# Shaping a minibinder for a phage tail assembly chaperone

The target, a tail assembly chaperone from Caudoviricetes: MGNVFTLDSVREEVEREFAPVTVDMAEGSVVLRNVLRVPKLRRDKVFKLIDELDAATKDADGKPIPEEDLGFEHMERTAGSAIELIRLVADSDKLAEILCAALEDDVALTLAVFGKWMEVTQPGEAERSQS

The starting design, a 93-residue minibinder: MMRLEMGNVVLTWEDDILRVRDKATGREVEVARGISSIPAGSPEYDEAWAKAKEIVRREFSGVAEEIALNLIDIFFYFREPLAYLEAWKSGRQ

The site on the target has three parts. One is an acidic edge, Glu67 to Asp69, beside Phe72 and Met75. In the middle lies a largely nonpolar surface around Leu111, Ala112 and Phe114. Beyond it is a pocket lined by Val35, Phe47, Ile50, Trp117 and Met118, with Asp51 and Asp54 on its rim. The binder lays its second helix across the site, while its first two strands meet the acidic edge.

All structures and binding outcomes here come from computation, and none has been measured.

## The pocket and the acidic edge

Round 1. How does L4M+D15N+L85T+W88S compare with the starting design?

Prediction: It comes out far behind, with no reliable bound arrangement. In the starting design, binder Trp88 fills the target pocket and binder Leu85 lies against target Asp54. A small, polar serine would probably leave the pocket empty, though the four substitutions cannot be judged separately.

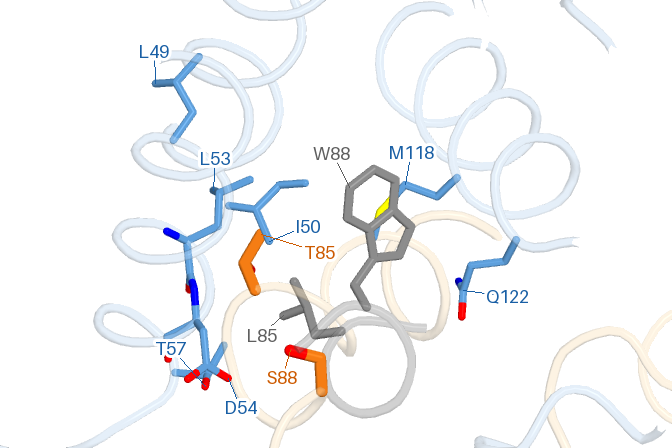
W88S+L85T overlaid on the earlier pose near target Ile50, Asp54 and Met118, with old side chains gray, new ones orange and target residues blue. Only one of the repeated predictions is pictured each time, with dashes for its possible hydrogen bonds; the description keeps to bonds found in a majority of the models.

Round 2. What does M1R+Y77P+E86K+A87S do?

Prediction: The variant comes out behind, and its placement is uncertain. Binder Tyr77 normally covers target Leu111 and Ala112. Proline removes that ring and may distort the helix, perhaps outweighing any relief from removing binder Glu86's negative charge near target Asp54.

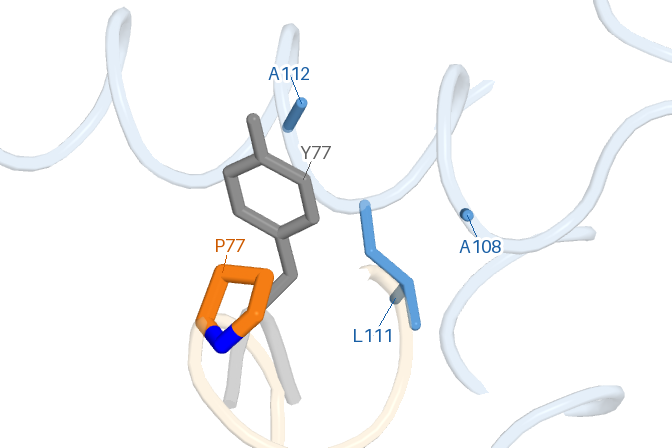
Y77P overlaid on the earlier pose beside target Ala108, Leu111 and Ala112.

Round 3. Where does D15L+A83F+W88F+R92K land?

Prediction: Far behind, without a dependable pose. Binder Trp88 spans the pocket in the current lead, while binder Arg92 pairs with target Asp51 and hydrogen-bonds to the backbone of target Phe47. Phenylalanine, though aromatic, may be too small to stand in for tryptophan.

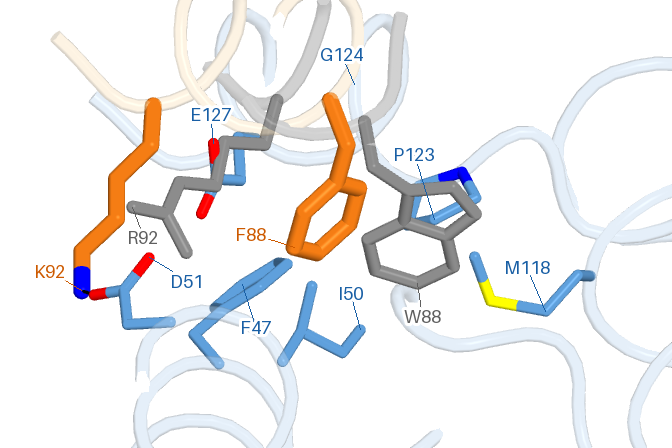
W88F+R92K near target Phe47, Ile50, Asp51 and Met118.

Round 4. How does M2H+R3W+D15Y+A83Q fare?

Prediction: It comes out far behind, and no trustworthy complex emerges. Binder Met2 ordinarily makes a backbone hydrogen bond with target Glu68 and rests against target Met75. Rings placed on and near this strand may disturb that fit.

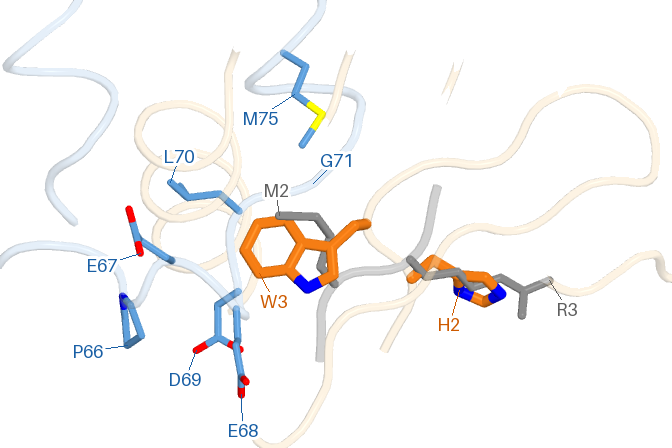
M2H+R3W overlaid on the earlier pose along target Glu67, Glu68 and Met75.

Round 5. What follows from M6T+W13K+Y84M?

Prediction: This design falls far behind and cannot be placed with confidence. It gives up binder Trp13, which lies on target Glu67 and Glu68, and binder Tyr84, which lies on target Met118 and Glu119. Losing these broad rings is a plausible cause.

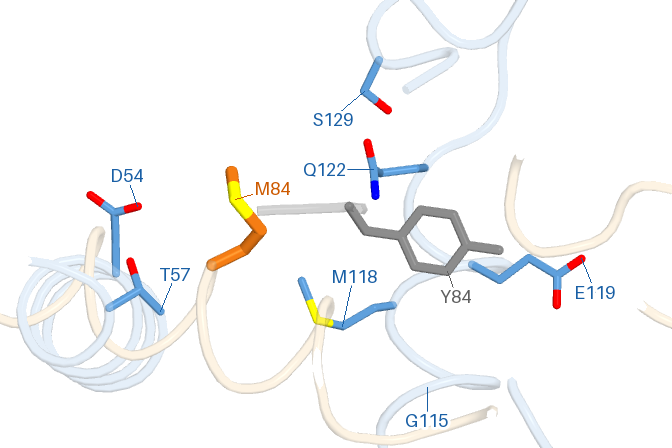
Y84M overlaid on the earlier pose near target Met118, Glu119 and Gln122.

## The pocket rim and the first strand

Round 6. How does M1H+R21Y+W49F+L85I compare?

Prediction: It comes out far ahead and becomes the current lead, carrying all four substitutions forward. Where binder Leu85 leans on target Asp54, Ile85 also reaches the nonpolar target residues Ile50 and Leu53. Binder Leu71 gains contact with target Phe72, and binder Asp16 no longer sits near the like charge of target Glu68. Binder His1 loses a backbone bond to that glutamate, and binder positions 21 and 49 make no consistent contact. Better packing by isoleucine is a likely contributor, but it is not tested alone.

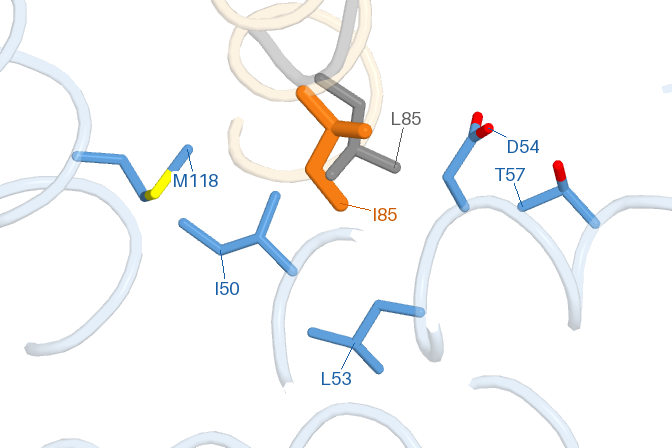
L85I beside target Ile50, Leu53 and Asp54.

Round 7. What happens with M2Y+L82Y+A87L?

Prediction: The design comes out far behind the current lead. Binder Tyr2 keeps methionine's contacts and adds target Leu70 and Gly71, while binder Tyr82 turns a glancing contact into packing on target Leu53, Thr57 and Thr78. However, binder Leu4, Leu71 and Tyr84 each lose some packing, suggesting that the extra bulk displaces other parts of the interface.

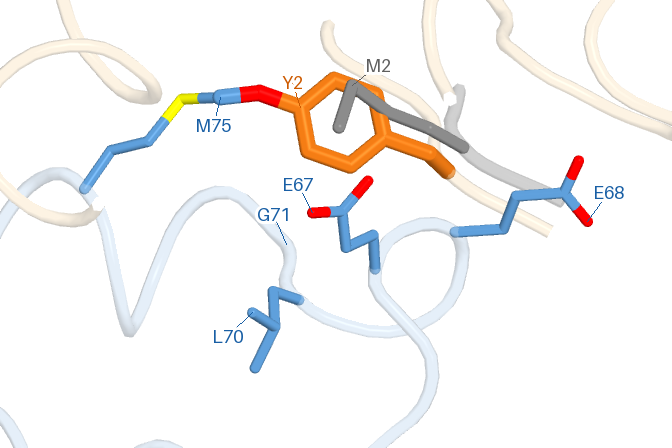
M2Y among target Glu68, Leu70, Gly71 and Met75.

Round 8. Where does L4Y+I85Q stand?

Prediction: Far behind, with no settled binding mode. Binder Leu4 normally meets target Gly71, Phe72 and Met75, where tyrosine may be too bulky. Polar glutamine may also be a poor substitute for binder Ile85 against target Ile50 and Leu53.

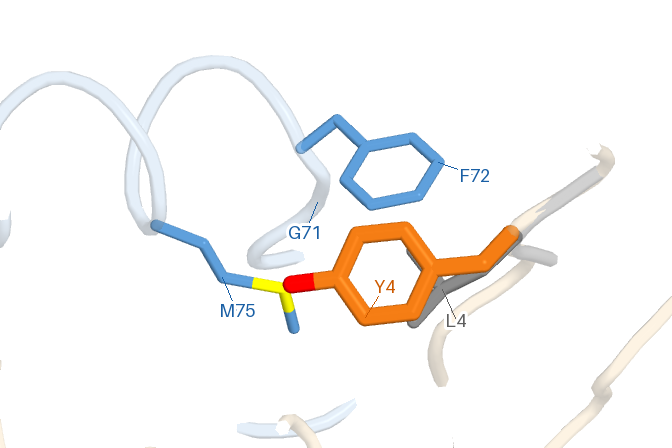
L4Y overlaid on the earlier pose near target Gly71, Phe72 and Met75.

Round 9. What is the effect of Y84F+A87L+R92K?

Prediction: It comes out behind. Without the hydroxyl, binder Phe84 stays on target Met118 but trades Gly115 and Glu119 for packing on Gln122. Binder Lys92 loses arginine's salt bridge to target Asp51. The shifted ring may matter, although its share of the loss is unknown.

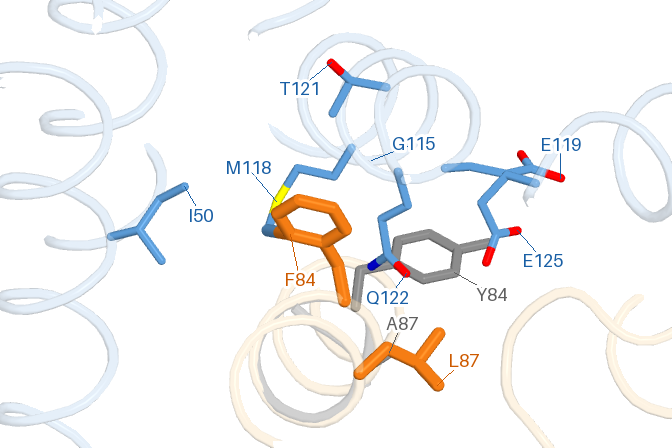
Y84F+A87L near target Gly115, Met118, Glu119 and Gln122.

## The central surface and its flanks

Round 10. How does E5D+Y77W+F78H fare?

Prediction: This variant ends up behind. Binder Phe78 nestles among target Leu70, His74, Met75, Thr78 and Leu111, whereas histidine retains only Met75. Binder Trp77 keeps tyrosine's contacts and adds target Gly115, so the smaller, more polar ring at 78 seems the likelier cause.

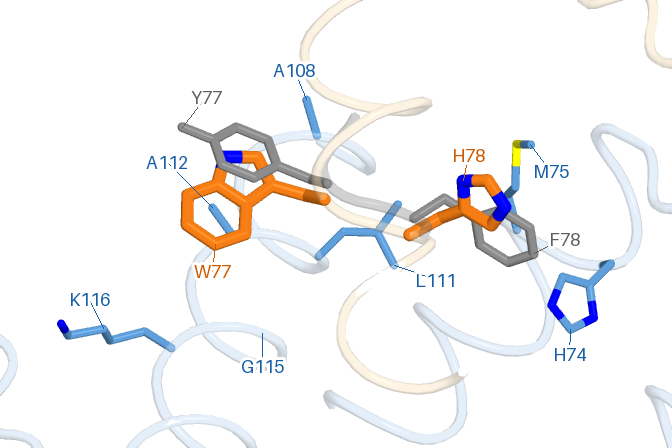
F78H+Y77W near target His74, Met75, Leu111 and Ala112.

Round 11. What does P81M+E86Q do?

Prediction: It comes out ahead, and both substitutions enter the current lead. Binder Met81 keeps proline's contact with target Phe114 and exchanges target Gly115 for Thr78. Binder Gln86 removes a negative charge near target Asp54, and binder Lys89 switches its salt bridge from that aspartate to target Asp51. Less repulsion, a more regular helix, or both could explain the gain.

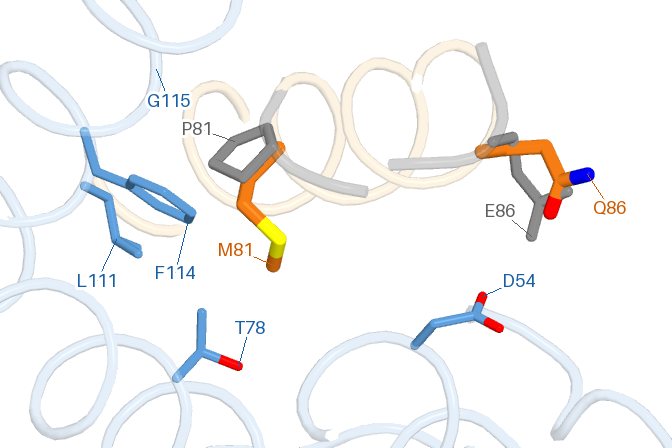
P81M+E86Q with target Asp54, Thr78 and Phe114.

Round 12. How does H1R+W13K+Y77A compare?

Prediction: It drops far behind. Binder Lys13 forms a salt bridge with target Glu67 but lacks tryptophan's packing on Glu68, and binder Met2 loses its hold on target Glu68 and Met75. Binder Ala77 keeps target Leu111 but no longer reaches Ala112. The new charge pair apparently cannot offset these losses.

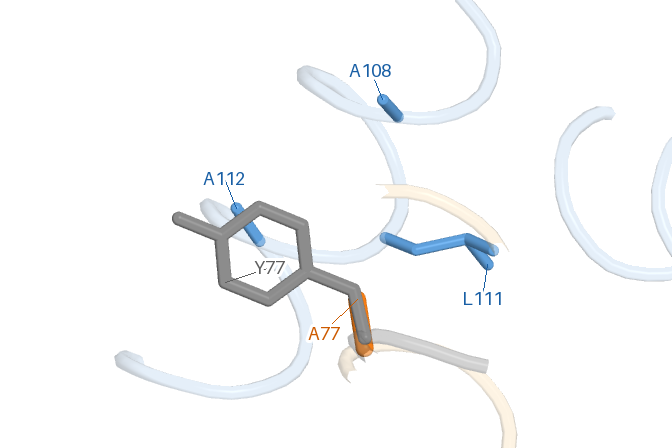
Y77A beside target Ala108, Leu111 and Ala112.

Round 13. Where does L4E+L71M+R79I land?

Prediction: About level, so the current lead stays. Binder Glu4 loses leucine's contact with target Met75 but hydrogen-bonds to the backbone of target Phe72, which binder position 71 still touches. Binder Ile79 replaces the salt bridge to target Glu67 with packing, suggesting that this bridge is dispensable.

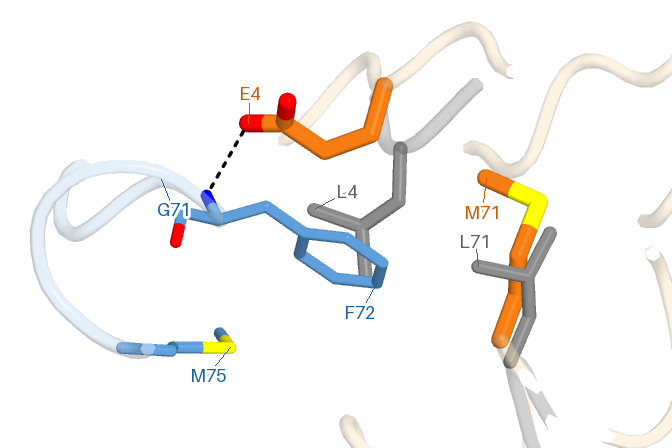
L4E+L71M around target Gly71, Phe72 and Met75.

Round 14. What follows from L4F+D73E+K89E?

Prediction: The design comes out behind. Binder Phe4 has the same partners as leucine, though binder Met2, Ile74 and Phe78 lose some packing. Binder Glu89 replaces lysine's salt bridge with a negative charge beside target Asp51 and Asp54. Repulsion and crowding may both contribute.

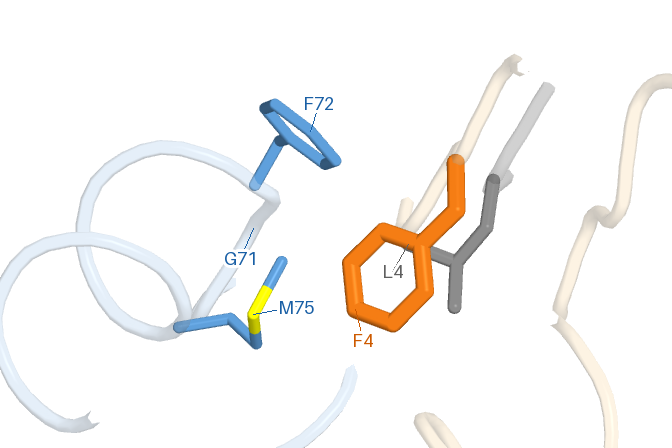
L4F against target Gly71, Phe72 and Met75.

## Along the binding helix

Round 15. How does Y77K+F78L+Y84F fare?

Prediction: It comes out far behind. Binder Lys77 preserves tyrosine's packing partners, but binder Leu78 loses phenylalanine's reach to target Leu70, His74 and Leu111. Binder Phe84 again leaves target Gly115 and Glu119, and binder Trp88 loses target Trp117. Poorer packing along the helix is the probable reason.

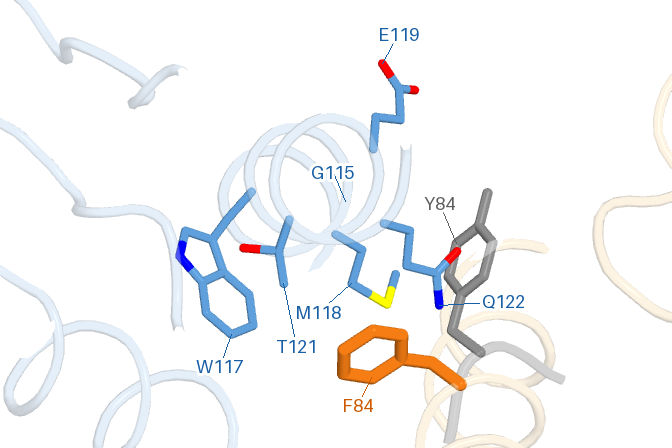
Y84F near target Gly115, Trp117, Met118 and Glu119.

Round 16. What happens with R79N+A87N+W88M+K89N?

Prediction: The variant falls behind. Binder Met88 occupies the pocket but misses target Val35 and Trp117, which tryptophan reaches. The salt bridges from binder positions 79 and 89 disappear, although binder Asn89 hydrogen-bonds to target Asp54. An underfilled pocket and weaker charge pairing at its rim may be responsible.

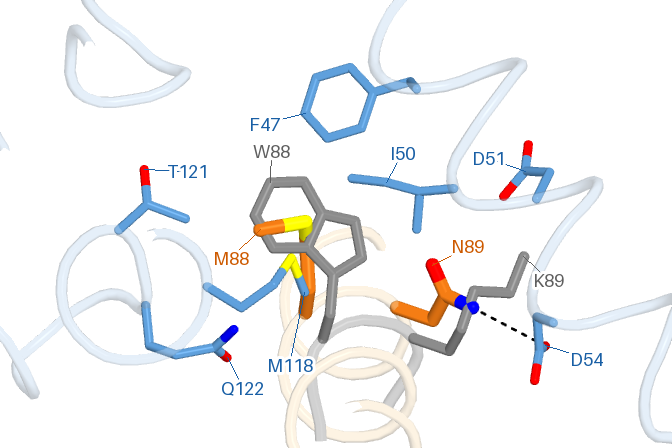
W88M+K89N among target Phe47, Ile50, Asp54 and Met118.

Round 17. Where does E5R+K89L+R92L stand?

Prediction: Behind the current lead. Binder Leu89 rests on target Ile50 and Asp54, and binder Leu92 on target Pro123, but neither can form the former salt bridges to target Asp51. The acidic rim seems to prefer some positive charge opposite it.

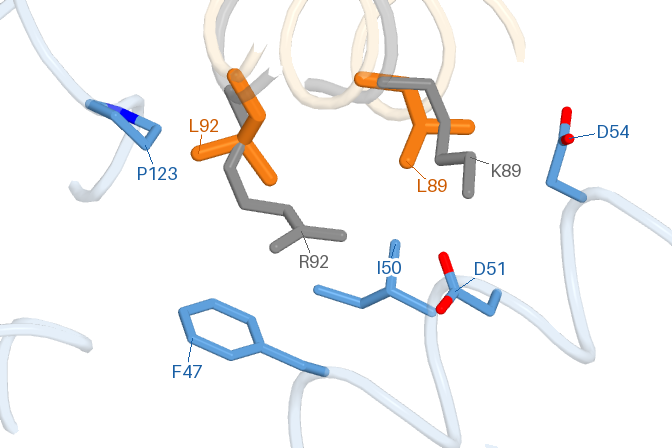
K89L+R92L near target Ile50, Asp51, Asp54 and Pro123.

Round 18. What is the effect of L4I+Y77H+R79V+R92E?

Prediction: It comes out roughly even and is not carried forward. Binder Ile4 and His77 keep most of the earlier packing, while binder Val79 only grazes target Glu67. Binder Glu92 turns a salt bridge with target Asp51 into a meeting of like charges. The contacts do not explain why this costs so little, though retaining binder Lys89 may help.

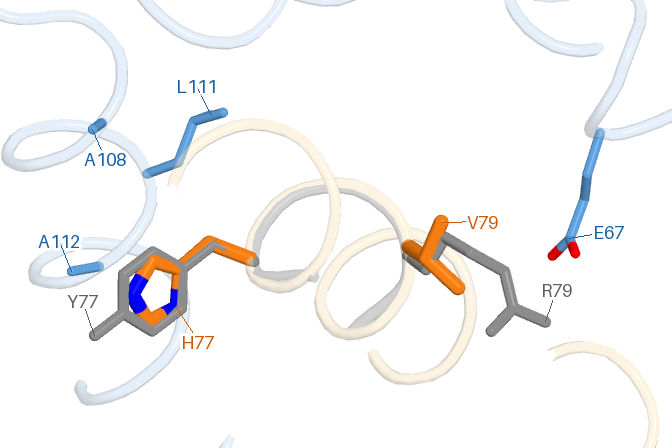
Y77H+R79V with target Glu67, Leu111 and Ala112.

Round 19. How does H1M+E80L+M81V compare?

Prediction: It comes out ahead and becomes the current lead. Binder Val81 keeps target Phe114 and exchanges methionine's contact with target Thr78 for Leu111, which plausibly suits a compact nonpolar side chain. Binder position 1 still only brushes the acidic edge. Binder position 80 has no lasting contact before or after, but removing its charge could help against an acidic site. No substitution can be credited alone.

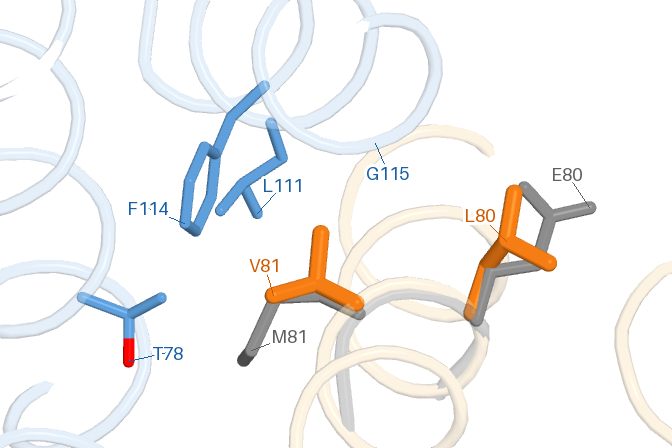
M81V+E80L near target Thr78, Leu111 and Phe114.

## The whole interface

The best design overall, from round 19: MMRLEMGNVVLTWEDDILRVYDKATGREVEVARGISSIPAGSPEYDEAFAKAKEIVRREFSGVAEEIALNLIDIFFYFRLVLAYIQAWKSGRQ

It differs from the start by R21Y+W49F+E80L+P81V+L85I+E86Q, with methionine restored at position 1, and comes out far ahead of the starting design in the prediction, with a confidently modelled interface.

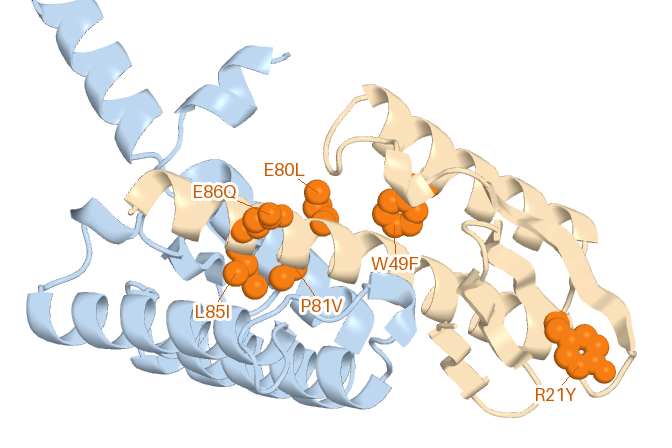
The final complex, with the target pale blue, the binder pale orange and side chains that differ from the start as orange spheres.

The predictions favor a binder helix that presents large aromatic side chains: Trp88 in the pocket, Phe78 between target Met75 and Leu111, and Tyr84 along target Met118 and Glu119. Between them they favor nonpolar residues, with binder Ile74, Val81 and Ile85 facing target Val107, Phe114 and Leu53, respectively. Opposite target Asp51 and Asp54, they favor a neutral binder position 86 and a positive Lys89. At the acidic edge, they favor keeping binder Trp13 and the backbone pairing of binder Met2 with target Glu68.

Binder positions 4, 71, 77, 79 and 92 tolerate some change. Because substitutions always come in groups, each preference remains an inference. The predictions argue against shrinking the aromatic anchors, putting proline at binder position 77, making position 85 polar, removing the positive charge at 89, or crowding the first strand with bulky rings.